Interviewer: How does an antibody grip a site where exposed hydrophobic side chains sit among charged and polar ones? The target is ferrous iron transport protein A from Gammaproteobacteria: MLTLWDAPKGASVTITGLKQGLHQLVLNRLSEMGLDQGQTVLCLRRSPFNGPVVVAIADCVYSLEQQIASHIFIQPLS

The starting binder is an antibody Fv: VH: QVQLVESGAEVKKPGSSVKVSCKASGGTFSTYSYSWVRQAPGRGLEWMGRFTAVFGTANYAQNFPGRVTITADKSTSTVYMELRSLTSDDTAVYYCARATLAGILDVWGQGTMVTVSS VL: AIRMTQSPSTLSASVGDRVTITCRASQTIYYDLAWYQQKPGKAPKLLIYDASTLQSGVPSRFSGSGSGTEFTLTISSLQPDDFATYYCQQTLDTLLVTFGQGTRLEIK

Predicted complex (target, then binder):
């Protein structure tokens, strides 16, 4: 099972769940962003030097740090 | 049963290249990522890079700049690692390993001994 | 890169002993840690993932604990089959995998 941190630039993926270990405030924010099971996410680009991955969720663009993206399980868009 | 079977041992001269194969059986090739990990005699484990089958992409460790290429052939469920510009410091056992959960290496090949002799 | 440091480098123990091996990460890796056992001439074998979850077929005398930056592997009653080298691996950064340097567990 892959995480959002694994997704290359241009990949479209579906959220399959969240790995435990993130602070509750972070979990609440991810829910507000619509990062629920079944949500489609597009990886727009990756920042250099292990910087954030930039993603599109619906019509919004977000910058996700490694710690967050590594706890979001994905699968390729079917 | 899931198995990873690697190609046979190799003896190489400095400056040459080696290409090790890893054939996966049991399970769907495209649902996994595959790492190459080497171990010099008496030394620890050193990650070299990985191939993510569903994306067809590879990522590499920083200590092999420009020397490693990891590829795959989906039709034969085989992952390859090519290491170029060999030196005696590259003498090691080369393992392939499959990841199922976020980089956890749950299945390992038997290892391929590569000897680089001057 | 996330650096993983194991301690001790070598541990001598007798059958029946309780042993503990420590792994430290250079930054928080939450629970994203795996432990491997390797015997001479053999490939590593996964023991524990997500810090504390035993892989199928691993004896219950093995346990793992910790979170953040400090983790331990414990063998509650050492058996002859347990003399091996143990490695930790962080699983937070799957694009740049790193292992601890290893801990060799020897018979006393």
């Amino acid at each position: 099972m892959l995480t959002l941190w694994d997704a290359p630039k241009g990949a479209s993926v579906t959220i399959t769940g969240l790995k435990q270990g993130l602070h509750q405030l972070v979990l609440n924010r991810l829910s507000e962003m619509g990062l629920d099971q079944g949500q489609t996410v597009l990886c727009l680009r990756r920042s250099p030097f292990n910087g954030p991955v930039v993603v599109a969720i619906a019509d919004c663009v977000y910058s996700l740090e490694q710690q967050i993206a590594s706890h979001i399980f994905i699968q390729p868009l079917s | 049963q899931v198995q990873l079977v690697e190609s046979g041992a190799e003896v190489k001269k400095p400056g040459s290249s080696v290409k090790v194969s890893c054939k996966a059986s049991g399970g769907t090739f495209s649902t996994y990522s595959y790492s190459w990990v080497r171990q010099a005699p008496g030394r620890g484990l050193e990650w070299m890079g990985r191939f993510t089958a569903v994306f067809g992409t590879a990522n590499y460790a920083q200590n092999f700049p420009g020397r490693v290429t990891i590829t795959a052939d989906k039709s034969t469920s085989t992952v390859y690692m090519e290491l170029r510009s060999l030196t005696s410091d590259d003498t090691a056992v080369y393992y392939c390993a499959r990841a199922t959960l976020a980089g956890i290496l749950d299945v390992w090949g038997q290892g391929t001994m590569v000897t680089v002799s001057s | 890169a996330i650096r993983m440091t194991q301690s001790p480098s070598t541990l001598s123990a007798s059958v029946g002993d309780r042993v503990t091996i420590t792994c430290r990460a250079s930054q928080t890796i939450y629970y994203d840690l795996a432990w491997y056992q390797q015997k001479p001439g053999k490939a590593p074998k996964l023991l524990i993932y997500d810090a504390s979850t035993l892989q199928s077929g691993v004896p219950s005398r093995f346990s793992g604990s910790g979170s953040g930056t400090e983790f331990t592997l414990t063998i509650s009653s050492l058996q002859p089959d347990d003399f091996a080298t143990y490695y930790c691996q962080q699983t937070l950064d799957t694009l740049l995998v790193t292992f601890g340097q290893g801990t060799r567990l020897e018979i006393k």

Designer: It needs both shape and chemistry to match. All structures and binding outcomes here are computational estimates, and none is measured. H: and L: mark the binder's heavy and light chains, each numbered sequentially, while unprefixed residues are the target's. Each mutant is compared with the parent, the best design so far.

Interviewer: Does the L:Asp32Lys mutant bind less well than the parent?

Designer: Yes, far less well by prediction. This CDR-L1 aspartate forms a salt bridge with Lys19 and a hydrogen bond with His71. The mutant has no reliable pose, plausibly because two lysines now repel each other.

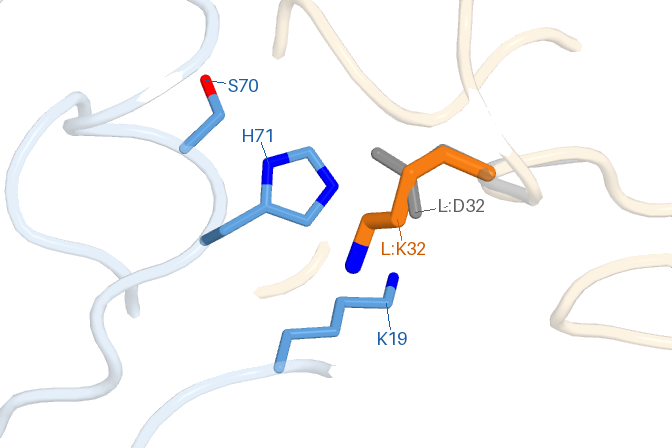
L:Asp32Lys laid onto the parent's pose, with the old side chain gray, the new one orange, and target Lys19, Ser70 and His71 blue. Dashes in these pictures mark polar contacts in a single prediction; some don't hold up in repeat predictions, and the text doesn't count them.

Interviewer: After H:Phe55Leu, does the binder attach better?

Designer: No, it is predicted to attach far less well. The CDR-H2 phenylalanine covers a hydrophobic patch of Leu2, Ala7, Pro8, Ala11 and Val13. Leucine may be too small to span it, and no convincing complex emerges.

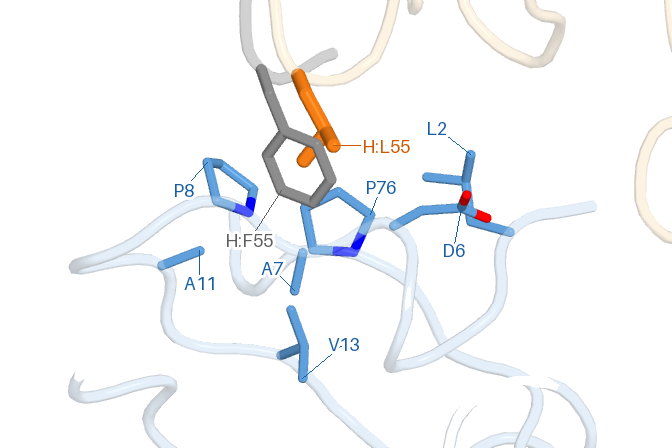
H:Phe55Leu among target Leu2, Ala7, Pro8, Ala11 and Val13.

Interviewer: With H:Val54Ile, would binding get stronger?

Designer: No, predicted binding weakens. Both side chains rest against Pro76 from CDR-H2, so the contacts leave the loss unexplained.

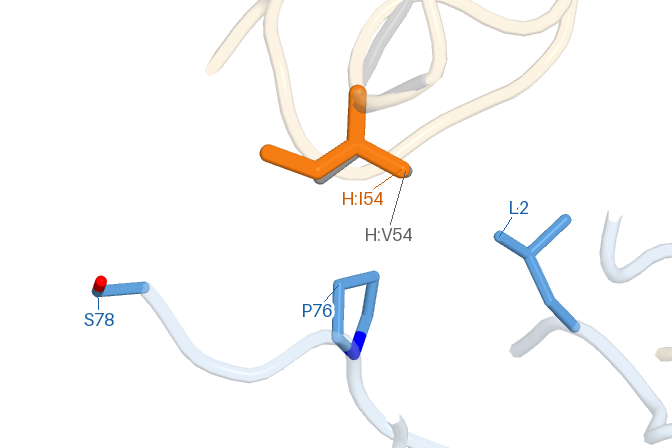
H:Val54Ile with target Leu2, Pro76 and Ser78.

Interviewer: Where does H:Thr57Leu stand relative to the parent?

Designer: Level in predicted binding, so threonine stays. Either CDR-H2 side chain meets Pro8, and a new hydrogen bond from L:Tyr30 to Gln67 brings no net gain.

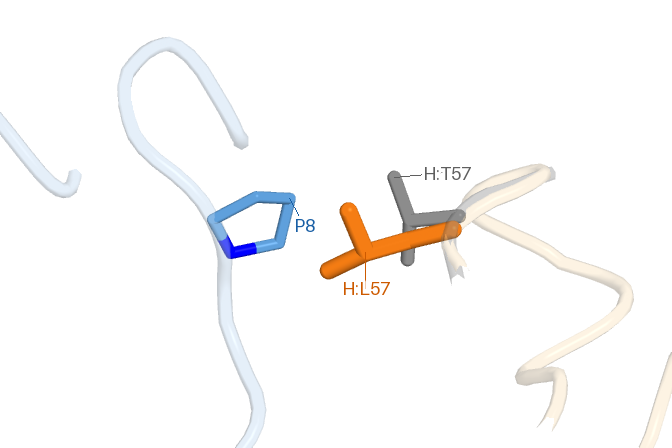
H:Thr57Leu beside target Pro8.

Interviewer: Is binding better with L:Asp50Thr?

Designer: No, it is computed to be about the same, and the parent stands. This CDR-L2 position gives up its salt bridge with Lys19 and only grazes Gln20. L:Asp32 loses its His71 hydrogen bond but settles against Lys19, so perhaps one acidic partner suffices for that lysine.

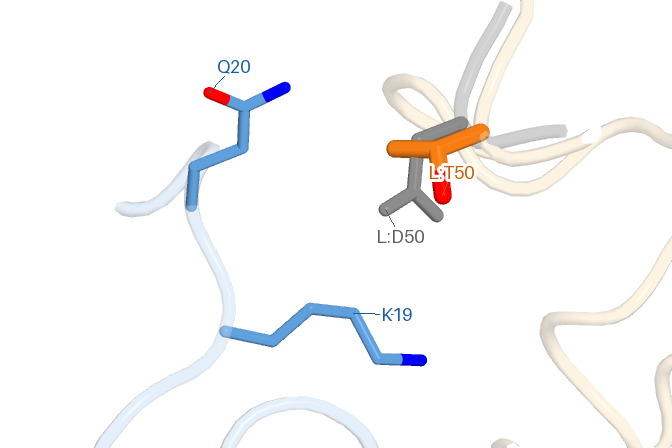
L:Asp50Thr near target Lys19 and Gln20.

Interviewer: Does L:Leu95Met bind less well than the parent?

Designer: Yes, less well in the model. The CDR-L3 leucine lies against Trp5, whereas the mutant cannot be placed confidently. A branched side chain may fit that ring better than flexible methionine.

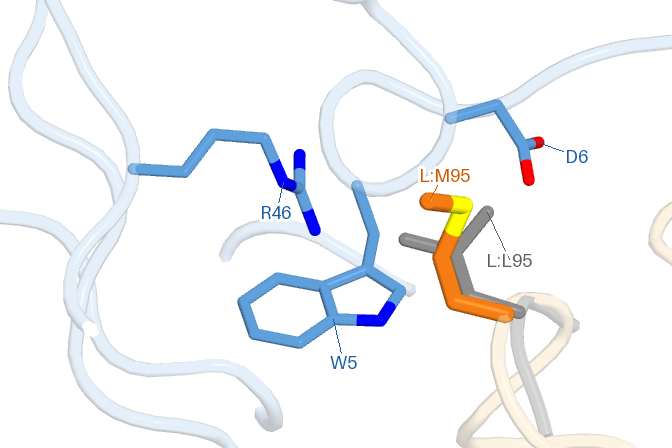
L:Leu95Met with target Trp5, Asp6 and Arg46.

Interviewer: Does the binder attach better after H:Phe55Ile?

Designer: No, predicted attachment is far poorer, with no dependable pose. Like leucine, isoleucine is hydrophobic but lacks a broad, flat face, which the patch around Leu2 and Pro8 seems to need.

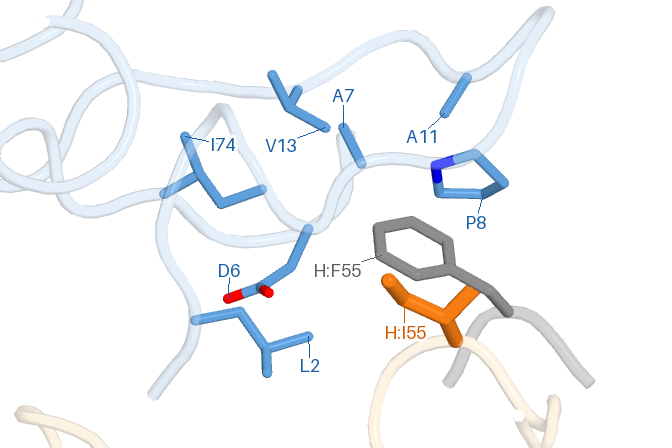
H:Phe55Ile among target Leu2, Pro8, Val13 and Ile74.

Interviewer: If the binder carried H:Phe55Trp, would binding strengthen?

Designer: Yes, it is predicted to strengthen, and this mutant becomes the parent. Tryptophan keeps Leu2, Ala7, Pro8 and Ala11, loses Val13, and reaches Asp6, Ile74 and Pro76. The larger ring system probably helps by covering more surface. Elsewhere, L:Asp32 gains packing against Lys19.

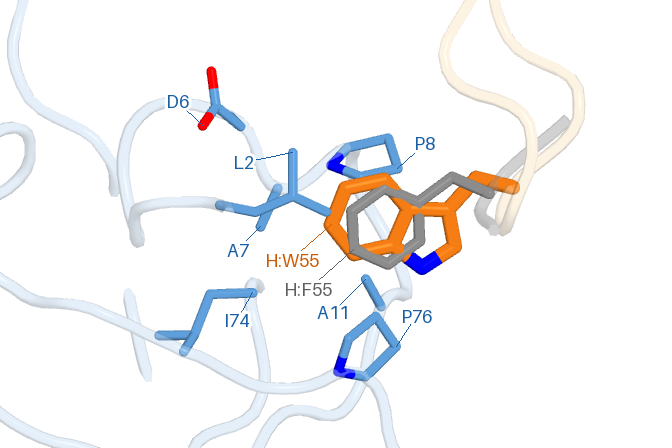
H:Phe55Trp among target Leu2, Asp6, Pro8, Ile74 and Pro76.

Interviewer: Where does H:Ala102Pro stand against that parent?

Designer: Ahead in predicted binding, so it is carried forward. The CDR-H3 alanine makes a backbone hydrogen bond with Met1. Proline, which has no amide hydrogen, loses that bond but nestles against Met1, Leu2, Thr3 and Phe73. This packing, perhaps with a stiffer loop, apparently outweighs both the bond and the packing lost between L:Asp32 and Lys19 and between L:Leu92 and Ser70.

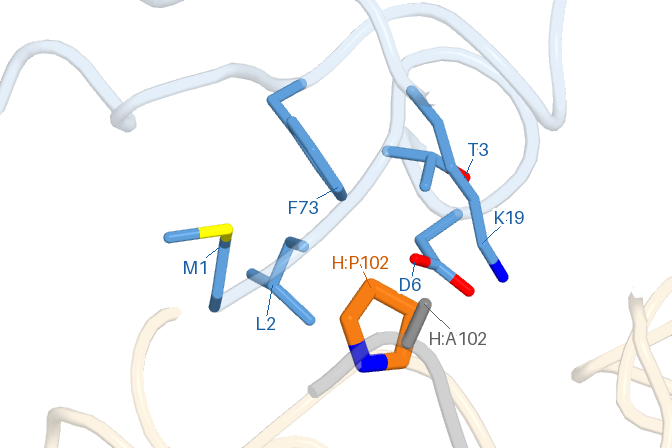
H:Ala102Pro with target Met1, Leu2, Thr3 and Phe73.

Interviewer: Does the antibody bind better with L:Tyr30Phe?

Designer: No, about the same by prediction, so tyrosine remains. The CDR-L1 ring still touches Gln67 and His71 and adds Gly21, while H:Thr57 picks up Pro8. The hydroxyl looks dispensable.

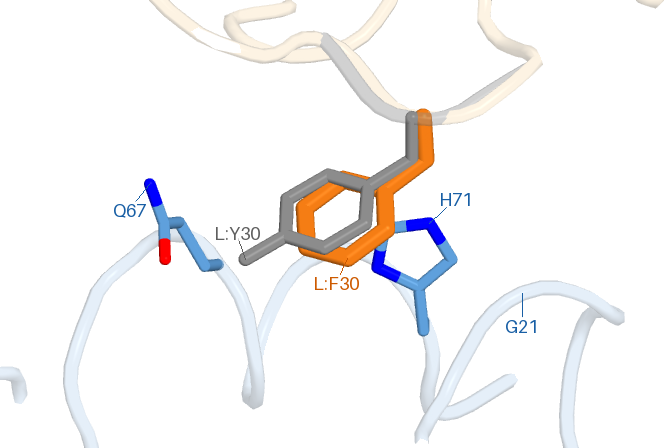
L:Tyr30Phe beside target Gly21, Gln67 and His71.

Interviewer: Does L:Leu92Asp bind less well than the parent?

Designer: No, it is predicted to bind better and becomes the parent. This CDR-L3 position keeps its backbone hydrogen bond to Ser70 and adds hydrogen bonds to Gln66, suggesting that a polar residue suits this helix. Elsewhere, L:Thr28 gains a backbone hydrogen bond with Gln67, L:Tyr30 meets Gly21 and H:Thr57 meets Pro8. L:Asp50 loses its Lys19 salt bridge, and L:Asp93 its Gln66 hydrogen bond.

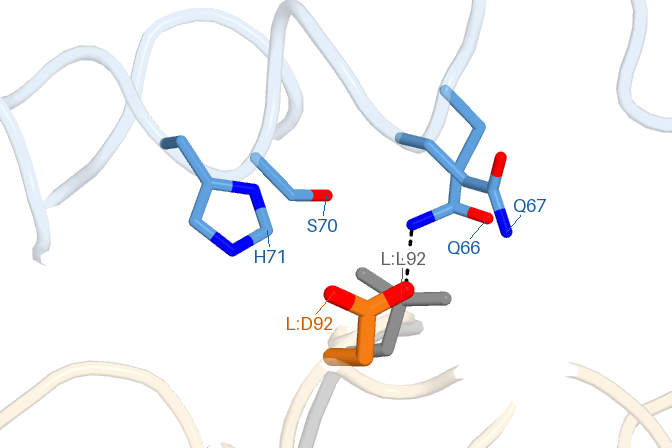
L:Leu92Asp with target Gln66, Gln67, Ser70 and His71.

Interviewer: After L:Asp93Leu, is attachment better?

Designer: No, it is computed to be far worse. This CDR-L3 aspartate hydrogen-bonds to Trp5 and Asn50 and leans on Gln66. Leucine's side chain cannot make those bonds, which may be why no trustworthy pose appears.

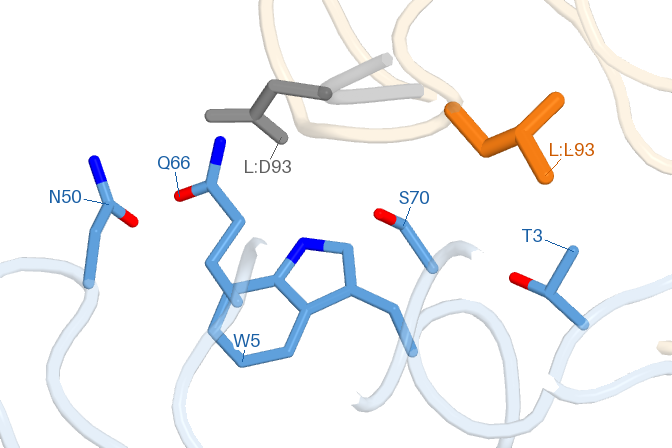
L:Asp93Leu near target Trp5, Asn50 and Gln66.

Interviewer: Would the reversal H:Pro102Ala make binding stronger?

Designer: No, predicted binding weakens greatly. Alanine recovers the Met1 backbone bond but gives up proline's packing, and L:Leu96 loses touch with Asn50. A new backbone hydrogen bond between L:Thr91 and Lys19 apparently cannot compensate.

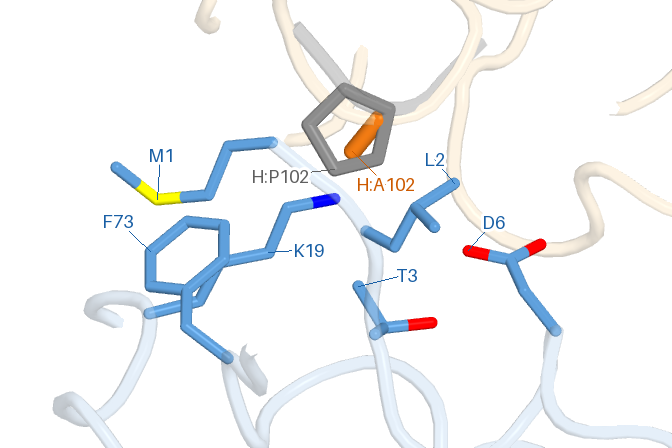
H:Pro102Ala with target Met1, Leu2, Thr3 and Phe73.

Interviewer: Where does H:Thr57Ile stand?

Designer: Level with the parent in modelled binding, so it is not kept. Isoleucine touches Pro8 as threonine and leucine do, and extra hydrophobicity seems to add little here.

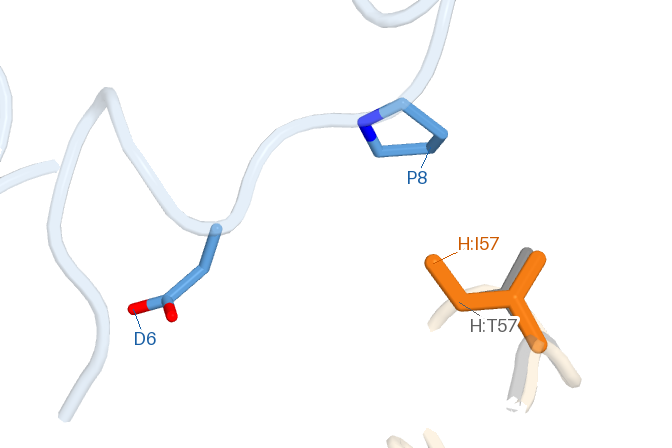
H:Thr57Ile near target Asp6 and Pro8.

Interviewer: Is binding better with L:Asp93Ala?

Designer: No, far worse by prediction, and the pose is uncertain. Since small alanine and bulky leucine both fare badly, losing the hydrogen bonds to Trp5 and Asn50 is a likelier cause than crowding.

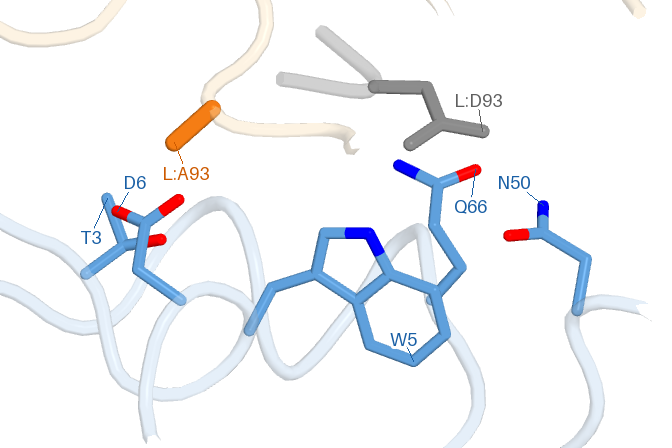
L:Asp93Ala laid onto the parent's pose, with target Trp5, Asn50 and Gln66.

Interviewer: Which design comes out best overall?

Designer: The one carrying the mutations H:Phe55Trp, H:Ala102Pro and L:Leu92Asp. Its interface is confidently modelled, and it is predicted to bind far better than the start: VH: QVQLVESGAEVKKPGSSVKVSCKASGGTFSTYSYSWVRQAPGRGLEWMGRFTAVWGTANYAQNFPGRVTITADKSTSTVYMELRSLTSDDTAVYYCARATLPGILDVWGQGTMVTVSS VL: AIRMTQSPSTLSASVGDRVTITCRASQTIYYDLAWYQQKPGKAPKLLIYDASTLQSGVPSRFSGSGSGTEFTLTISSLQPDDFATYYCQQTDDTLLVTFGQGTRLEIK

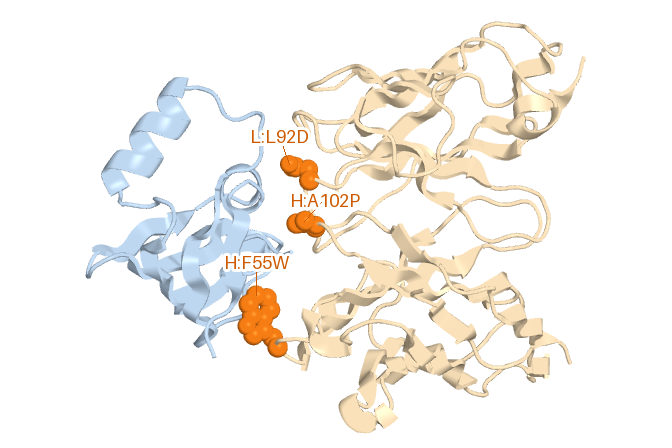
The final complex, with the target pale blue, the binder pale orange, and side chains that differ from the start as orange spheres.

Interviewer: What does this target want from a binder?

Designer: The predictions favor heavy-chain rings on the hydrophobic surfaces: a large aromatic, H:Trp55, over the patch around Leu2 and Pro8, and H:Pro102 against the target's N-terminus and Phe73. In the light chain they favor carboxylates, with L:Asp32 facing Lys19, L:Asp92 bonding to Gln66, and L:Asp93 bonding to Trp5 and Asn50. H:Arg50 pairs with Asp6, though no mutant tests its importance.

H:Thr57, L:Tyr30 and L:Asp50 tolerate the replacements tried, without gain. The predictions argue against leucine or isoleucine in place of H:Trp55, a positive charge replacing L:Asp32, and nonpolar replacements for L:Asp93. Even conservative swaps at H:Val54 and L:Leu95 cost predicted binding, so the hydrophobic contacts appear to depend on shape as well as chemistry.